The starting design is a 66-residue minibinder directed at a Hint domain-containing protein from Roseovarius.

Target sequence: MQIRTTPETSGKTGRGENAVTCFTPGTMITTTTGRCAVNHLQPGDRVLTRDSGFQPVVWIGQRTCSAATQRSDPAQAPILIRAGALGPGLPAQDMIVSPRHRFLTTDPALLSALNETEALVEARALLGRPGISRTAPARQTYVHVLFDRHEIILSDNTWSESFRLDRINTQALIQDRETQVLAHFAPQGDQPAELQPPARTCLPCRDTAA

Starting binder sequence: GREMLVLNEKQQAELDALHDEIDRMKDDYERKYGDGDNEEAMDRFWRRIYGKLYRFKQKAIKENEQ

Folding the sequences together gives this model.
């Protein structure tokens, strides 16, 4: 696996570091060869997606979030989702994700104002539910999994999003000097500003500035 | 698109120079539009970036096909 350690990206500003969506090491991803820890995935591995069958990983990225950053901005702390906190057997084991990482939801209460049967909801929007909380400050490695399209993949037996080339994540890639990834996806001609449309409607989540 | 292009040293240096140019464009955008909500300017900014990246990619592909 090609692992790239990036410098801390938000020690001075704080707000952008957990704007990106990512998994943490040990999250089990369903592949053609069985479950594979996200930190062992490699480009070309074929991952089960909700919409597109098994799709090959295009790129794997990593970044770290320091304990110091989390102490100075508690909103940067990863979200712990205990096994079963999202429904019976979901996730299959405790998951730790970045605060803005999105999970597929079919909850009628969350969908009541939409004409949708499924949507994506940020982990931090679920804080306060039993089994969903922030972790104590500690150095945290995050893993990005990128496909040709924004996908919904099976992670610890729970459907959640892949890394999406939206404006926020694209800015993070530029900051990390990962512009070859962007060149790979860069379209010919006059295209929409976001490289990847979302797989589902993303539910709004109030920005608490922290 | 399954595999990203493998770059030689010259191409990597060109990409590094493009990184620096994009950083300057980002700084200029932030100075001019900062926290304003200007969708048209945002679209122009990203289209410019993607255009430069696309041209870099195409040039590198042609060089690798020699």
């Amino acid at each position: 696996m090609q692992i790239r350690t990036t410098p801390e990206t938000s020690g001075k500003t704080g707000r952008g570091e957990n704007a990106v969506t990512c998994f943490t090491p040990g999250t089990m991803i369903t592949t053609t060869t069985g479950r594979c820890a996200v930190n062992h995935l490699q480009p070309g591995d074929r991952v089960l997606t909700r919409d597109s069958g098994f799709q090959p990983v295009v790129w794997i990225g990593q970044r770290t979030c320091s304990a110091a950053t989390q102490r100075s901005d508690p909103a940067q702390a990863p979200i712990l989702i205990r096994a079963g906190a999202l429904g019976p057997g979901l996730p299959a084991q405790d998951m730790i994700v970045s605060p803005r990482h999105r999970f597929l939801t079919t909850d009628p209460a969350l969908l009541s104002a939409l004409n949708e049967t499924e949507a994506l909801v940020e982990a931090r929007a679920l804080l306060g539910r039993p089994g969903i909380s922030r972790t104590a400050p500690a150095r945290q490695t995050y893993v990005h999994v990128l496909f040709d399209r924004h996908e919904i993949i099976l992670s610890d037996n729970t459907w959640s999003e892949s890394f999406r080339l939206d404006r926020i994540n694209t800015q993070a890639l530029i900051q990390d000097r990962e512009t070859q990834v962007l060149a790979h996806f860069a379209p010919q001609g006059d295209q929409p500003a976001e490289l990847q449309p979302p797989a589902r409607t993303c539910l709004p989540c109030r920005d608490t500035a922290a | 698109g399954r595999e990203m292009l493998v770059l030689n040293e010259k191409q990597q240096a060109e990409l590094d120079a493009l990184h620096d140019e994009i950083d300057r464009m980002k700084d200029d955008y932030e100075r001019k539009y900062g926290d304003g909500d200007n969708e048209e300017a945002m679209d122009r900014f990203w289209r410019r970036i993607y255009g430069k990246l696309y041209r870099f990619k195409q040039k590198a592909i042609k060089e690798n096909e020699q």

All structures are computed, and every statement about binding is a prediction drawn from the modeled interface, with nothing measured.

The binder meets the target with an N-terminal loop and two helices. The loop lies against target P56, W59 and the helical stretch from Q180 to H184. Helix 1 runs past target I174 to Q180, with binder D20 and D23 forming salt bridges to target R177. Helix 2 reaches from target R167 across to the loop spanning A186 to L195. Each design below edits the working design, the best-ranked sequence so far, which at first is the starting one.

## Design 1: I22→M

I22→M, in helix 1, is predicted to make the binder much less potent than the working design. The isoleucine rests against target I174, whereas methionine only grazes target T179. Farther away, binder M4 and L5 lose their hold on target Q180, and binder Y50 leaves target L195. A compact, branched side chain may seat this helix better than a long, flexible one. I22 is retained.

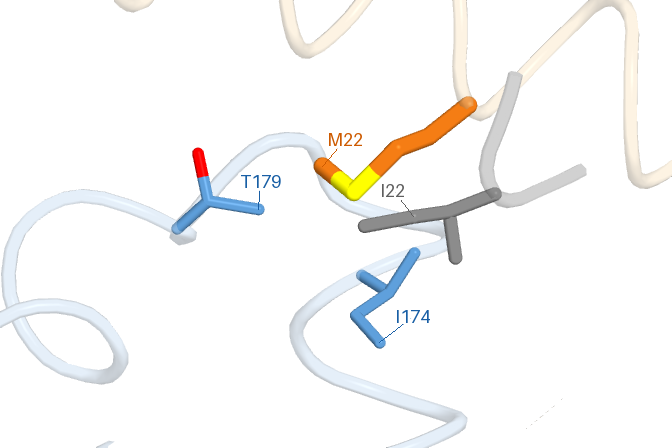
I22→M beside target I174 and T179, with the old side chain in gray, the new one in orange and target residues in blue. Only one of the repeated predictions is pictured each time, with dashes for its possible hydrogen bonds; the discussion ignores those that don't recur across predictions.

## Design 2: M4→E

With M4→E in the N-terminal loop, the binder is expected to bind far more loosely than the working design. Methionine nestles among target W59, Q180, V181 and H184, but the glutamate cannot be placed reliably. A likely reason is the cost of stripping water from a carboxylate beside tryptophan and valine. The edit is dropped.

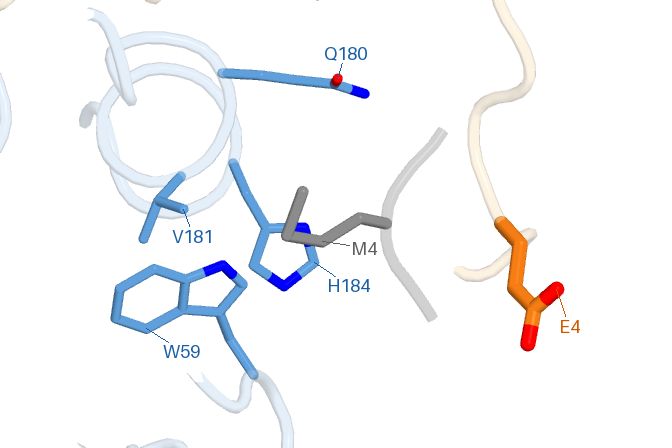
M4→E, with the variant overlaid on the earlier design's pose, near target W59, Q180, V181 and H184.

## Design 3: G1→R

Taken on its own, G1→R at the binder's N-terminus appears neutral for predicted binding. Glycine only brushes target D148 and H184. Arginine lies against D148 without forming a salt bridge, and binder H19 picks up target I174. A chain end may be too mobile to profit from the added contact, and G1 stays.

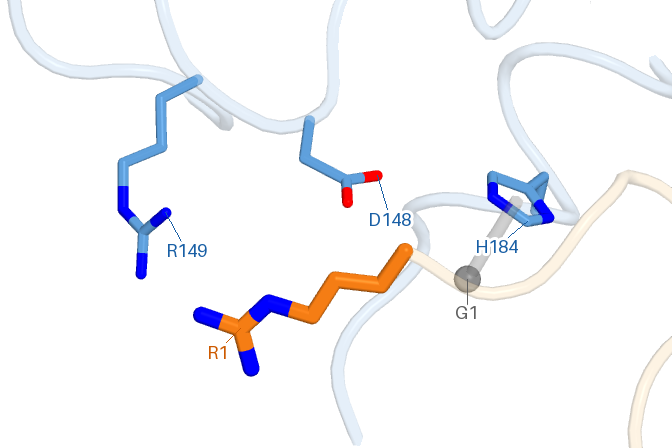
G1→R with target D148, R149 and H184.

## Design 4: G1→M

G1→M leaves the binder about as potent as the working design in the model. Methionine settles on target P56, in place of glycine's faint contacts with target D148 and H184. This nonpolar pairing is chemically reasonable but perhaps too exposed to matter, and it is not carried forward.

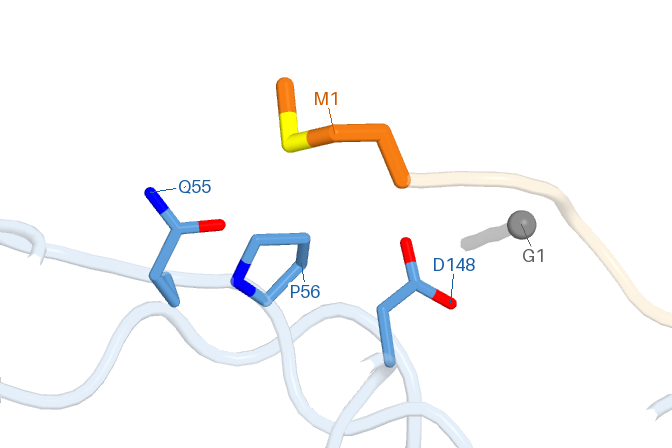
G1→M, with the old binder overlaid on the new pose, near target Q55, P56 and D148.

## Design 5: Y54→M

The edit evaluated here is Y54→M, in helix 2, and the computed result is a far looser binder than the working design. Tyrosine covers A186, P187 and Q188 of the target loop, while methionine reaches only P187. Binder R47 also stops packing against target D190. A broad, flat ring seems to suit this loop better than a narrow chain does, and Y54 is kept.

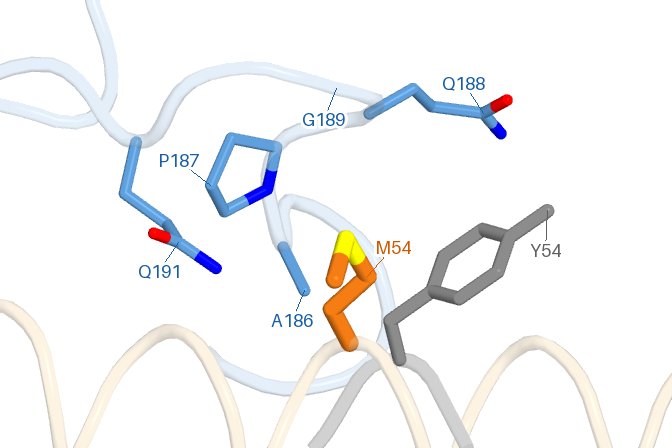
Y54→M against the target loop, including A186, P187 and Q188.

## Design 6: R2→L

By itself, R2→L in the N-terminal loop appears to disfavor binding in the model. The binder's arginine leans on target P56, although it sits near the like charge of target R46. Leucine removes that possible repulsion but gives up P56 and scarcely reaches target D148, and binder R47 no longer packs against target D190. The lost packing may outweigh any electrostatic relief. R2 remains.

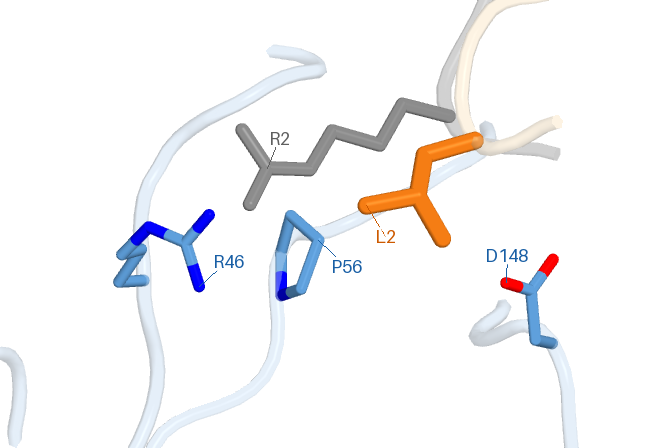
R2→L with target R46, P56 and D148.

## Design 7: M4→P

M4→P is expected to render the binder far less potent than the working design. Methionine's fit against target W59, Q180, V181 and H184 gives way to an uncertain placement. Proline restricts the backbone, but since glutamate also fares badly, the simpler inference is that this site needs a long nonpolar side chain. M4 is retained.

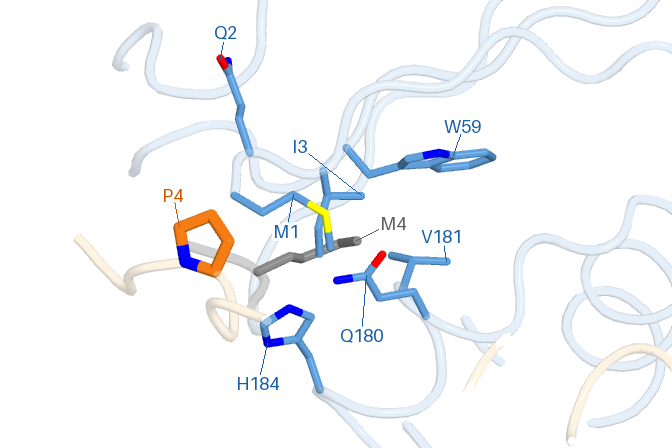
M4→P among target residues including W59, Q180, V181 and H184.

## Design 8: W46→L

W46→L, in helix 2, gives a binder predicted to be tighter than the working design. Tryptophan lies on target T170, Q171 and I174, whereas leucine engages target R167 and A193. Its neighbors adjust as well: binder M42 meets target Q171, and binder D43 and R47 reach target A193. Packing is lost between binder I22 and target I174, and between binder R47 and target D190. The smaller hydrophobic side chain may let helix 2 settle closer to the target around A193. This variant becomes the working design.

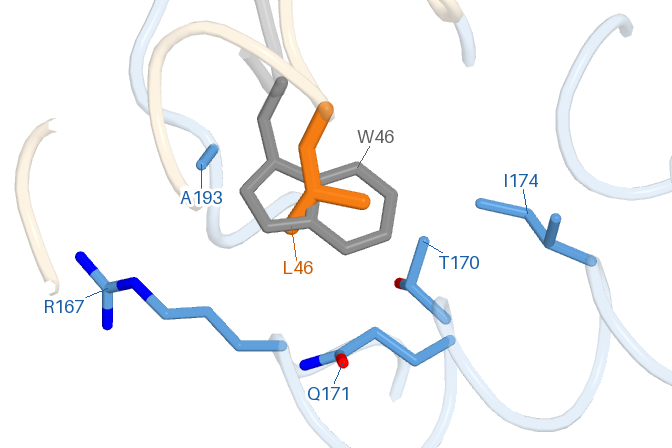
W46→L with target R167, T170, Q171, I174 and A193.

## Design 9: G1→S

Added to the working design, which now carries L46, G1→S appears binding-neutral in the model. Glycine makes only glancing contact with target H184, and serine finds no lasting partner. Its hydroxyl probably faces solvent. The edit is not adopted.

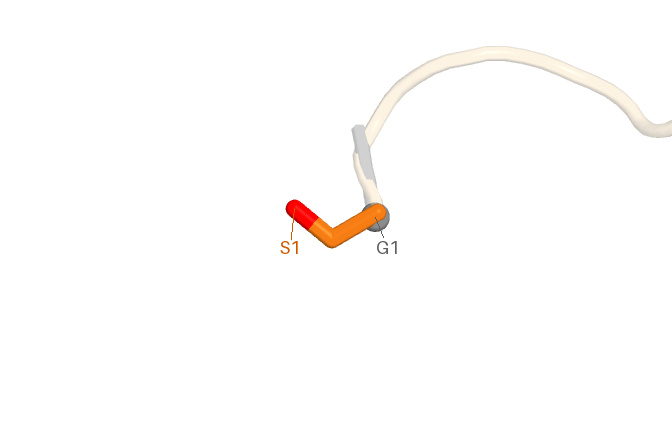
G1→S, with no target residue near enough to be drawn.

## Design 10: R47→L

R47→L, in helix 2, is predicted to leave the binder about as potent as the working design. Arginine forms a salt bridge with target D190 and rests on A193, while leucine merely skims target Q191, P192 and A193. The bridge thus seems dispensable, as is common for surface ion pairs that compete with water. R47 stays.

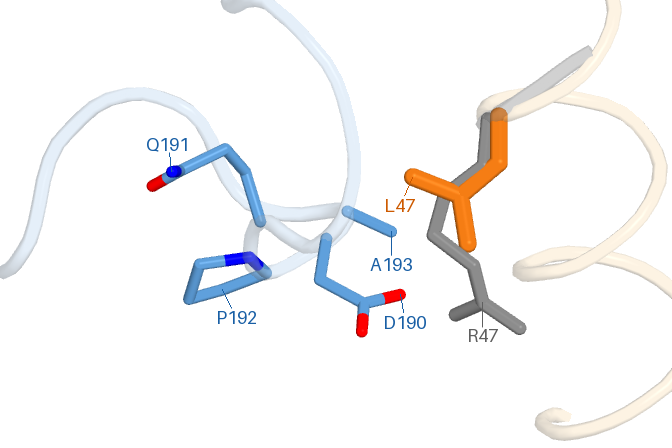
R47→L beside target D190, Q191, P192 and A193.

## Design 11: I49→S

With I49→S in helix 2, modeled binding is far looser than that of the working design. Isoleucine makes a hydrophobic contact with target I174, which the short, polar serine hardly reaches. Binder M4 also parts from target W59. Uncovering I174 plausibly accounts for much of the cost, and I49 is kept.

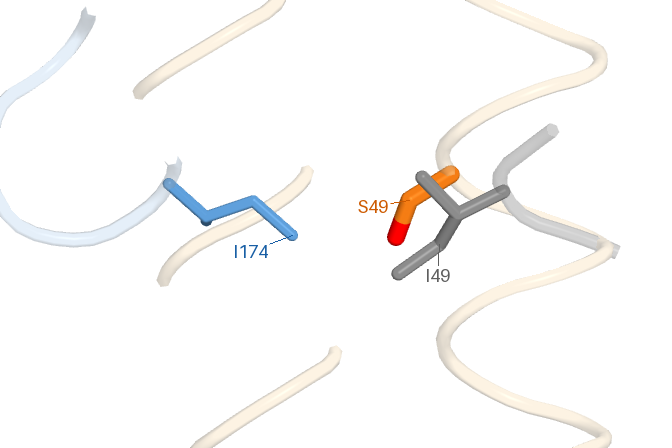
I49→S opposite target I174.

## Design 12: K57→F

Taken alone, K57→F in helix 2 is predicted to disfavor binding. Lysine hydrogen-bonds to the backbone of target A183, H184 and A186, where a helix ends and exposed carbonyls suit a positive amine. Phenylalanine cannot donate such bonds and instead lies against target T179, Q180 and A183. The binder shifts: its R2 gains target V58 and H184, but its M4 loses target V181 and H184, and its L15 loses target Q180. The new packing apparently fails to compensate, and the edit is dropped.

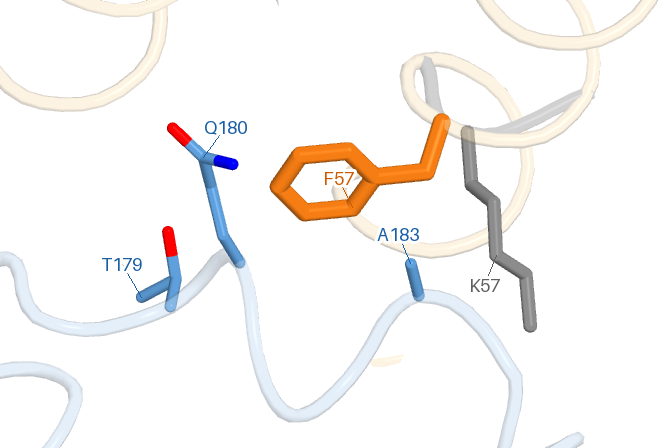
K57→F, with the old binder overlaid on the new pose, near target T179, Q180 and A183.

## Design 13: Y54→F

Y54→F is expected to leave potency about level with the working design. Phenylalanine covers target A186, P187 and Q188 just as tyrosine does. Together with the methionine variant, this suggests that the ring matters here and the hydroxyl adds little. The working design keeps Y54.

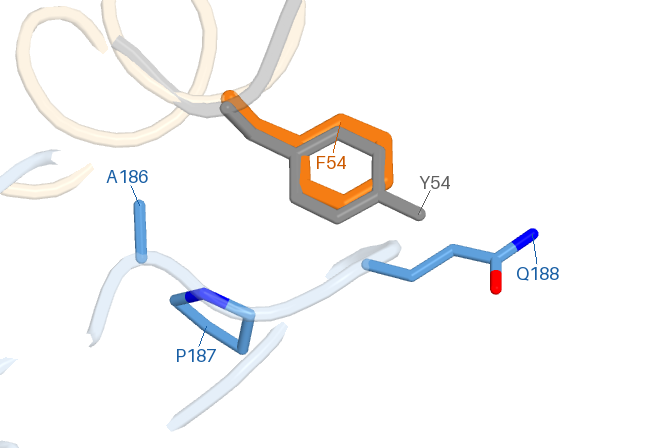
Y54→F against target A186, P187 and Q188.

## Design 14: G1→L

The edit under evaluation is G1→L, and the resulting binder is computed to be about as tight as the working design. Leucine rests on target P56, whereas glycine only grazes target H184. Binder H19 and R47 gain hydrogen bonds to the backbone of target R177 and Q191, respectively, and R47 leaves target A193. Charged, polar and nonpolar residues have thus fared alike at position 1, which suggests that it contributes little. G1 remains.

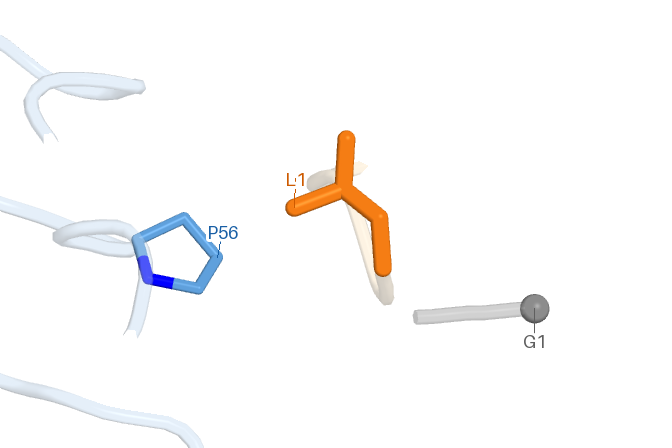
G1→L, with the old binder overlaid on the new pose, beside target P56.

## Design 15: K57→W

On its own, K57→W appears to disfavor binding strongly in the model. Like phenylalanine, tryptophan trades lysine's hydrogen bonds to the target backbone for packing against target T179, Q180 and A183, and the binder moves. Binder L5, L7 and L15 all lose target Q180, although binder L46 and R47 gain contacts elsewhere. The larger ring may crowd the binder away from Q180, compounding the loss of the amine. K57 is retained.

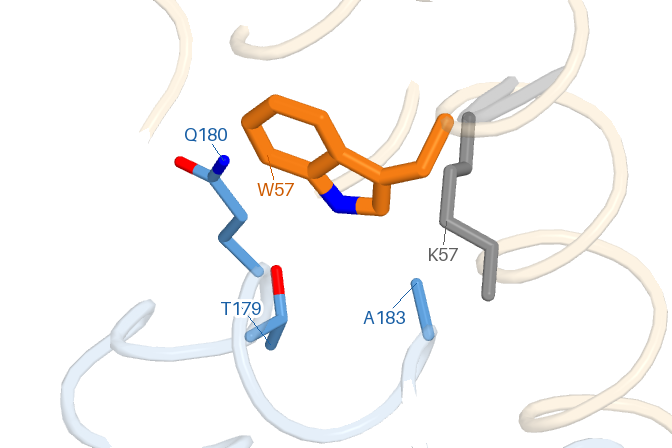
K57→W, with the old binder overlaid on the new pose, near target T179, Q180 and A183.

## Design 16: D43→N

D43→N, in helix 2, yields a predicted potency close to that of the working design. Asparagine keeps aspartate's contact with target A193 but, being uncharged, loses the salt bridge to target R167. As at binder position 47, this ion pair seems to add little by itself. The edit is not carried forward.

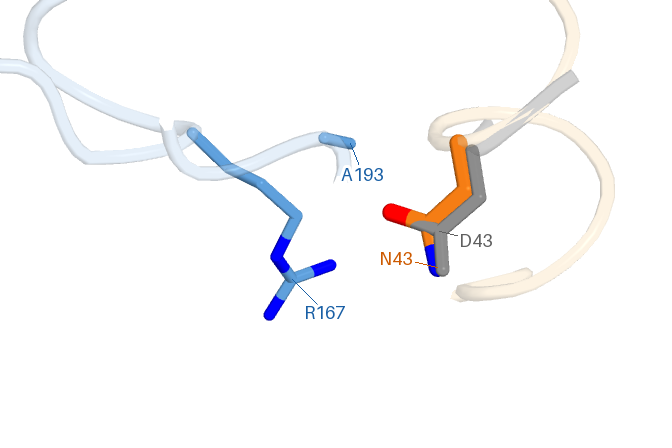
D43→N with target R167 and A193.

## Design 17: H19→T

H19→T, in helix 1, produces a binder expected to be tighter than the working design. Threonine reproduces histidine's packing against target R177 and T179 and its hydrogen bond to T179. Elsewhere, binder Y54 gains a hydrogen bond to target Q188, and binder R47 leaves target A193. The local contacts do not explain the gain, though a smaller, less flexible side chain might make them at lower cost. The edit is carried forward.

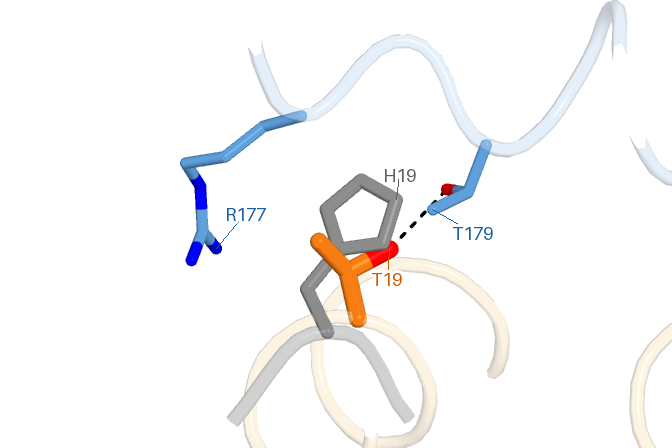
H19→T beside target R177 and T179.

## The resulting design and what the target favors

The best design overall is H19→T/W46→L, which is predicted to bind far better than the starting design.

Final binder sequence: GREMLVLNEKQQAELDALTDEIDRMKDDYERKYGDGDNEEAMDRFLRRIYGKLYRFKQKAIKENEQ

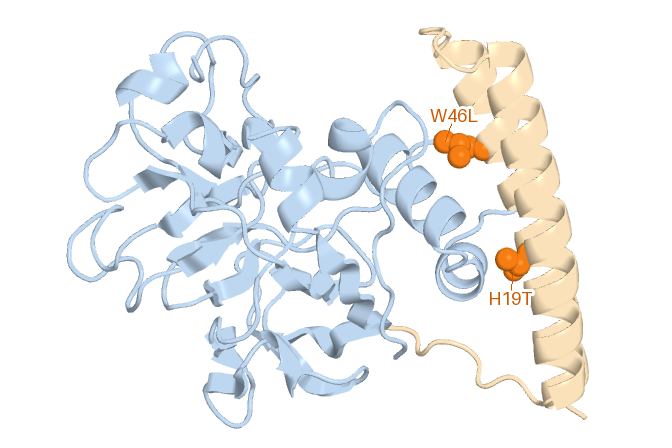
The whole final complex, with the target in pale blue, the binder in pale orange and the side chains changed by H19→T/W46→L as orange spheres.

The predictions favor an interface carried by well-fitted nonpolar side chains and a polar anchor. On the binder, that means methionine at position 4 for the patch around target W59 and V181, isoleucine at 22 and 49 near target I174, and an aromatic ring, tyrosine or phenylalanine, at 54 over target A186 to Q188. The anchor is binder K57, whose amine bonds to the backbone at the end of a target helix. More bulk is not always preferred: leucine ranks above tryptophan at binder position 46, and threonine above histidine at 19, where it keeps the hydrogen bond to target T179.

Binder position 1 tolerates every residue tried, and the salt bridge of either binder D43 or R47 can be removed singly at little predicted cost. The models argue against glutamate or proline at binder position 4, methionine at 22 or 54, a small polar residue at 49, an aromatic ring at 57 and leucine in place of arginine at 2.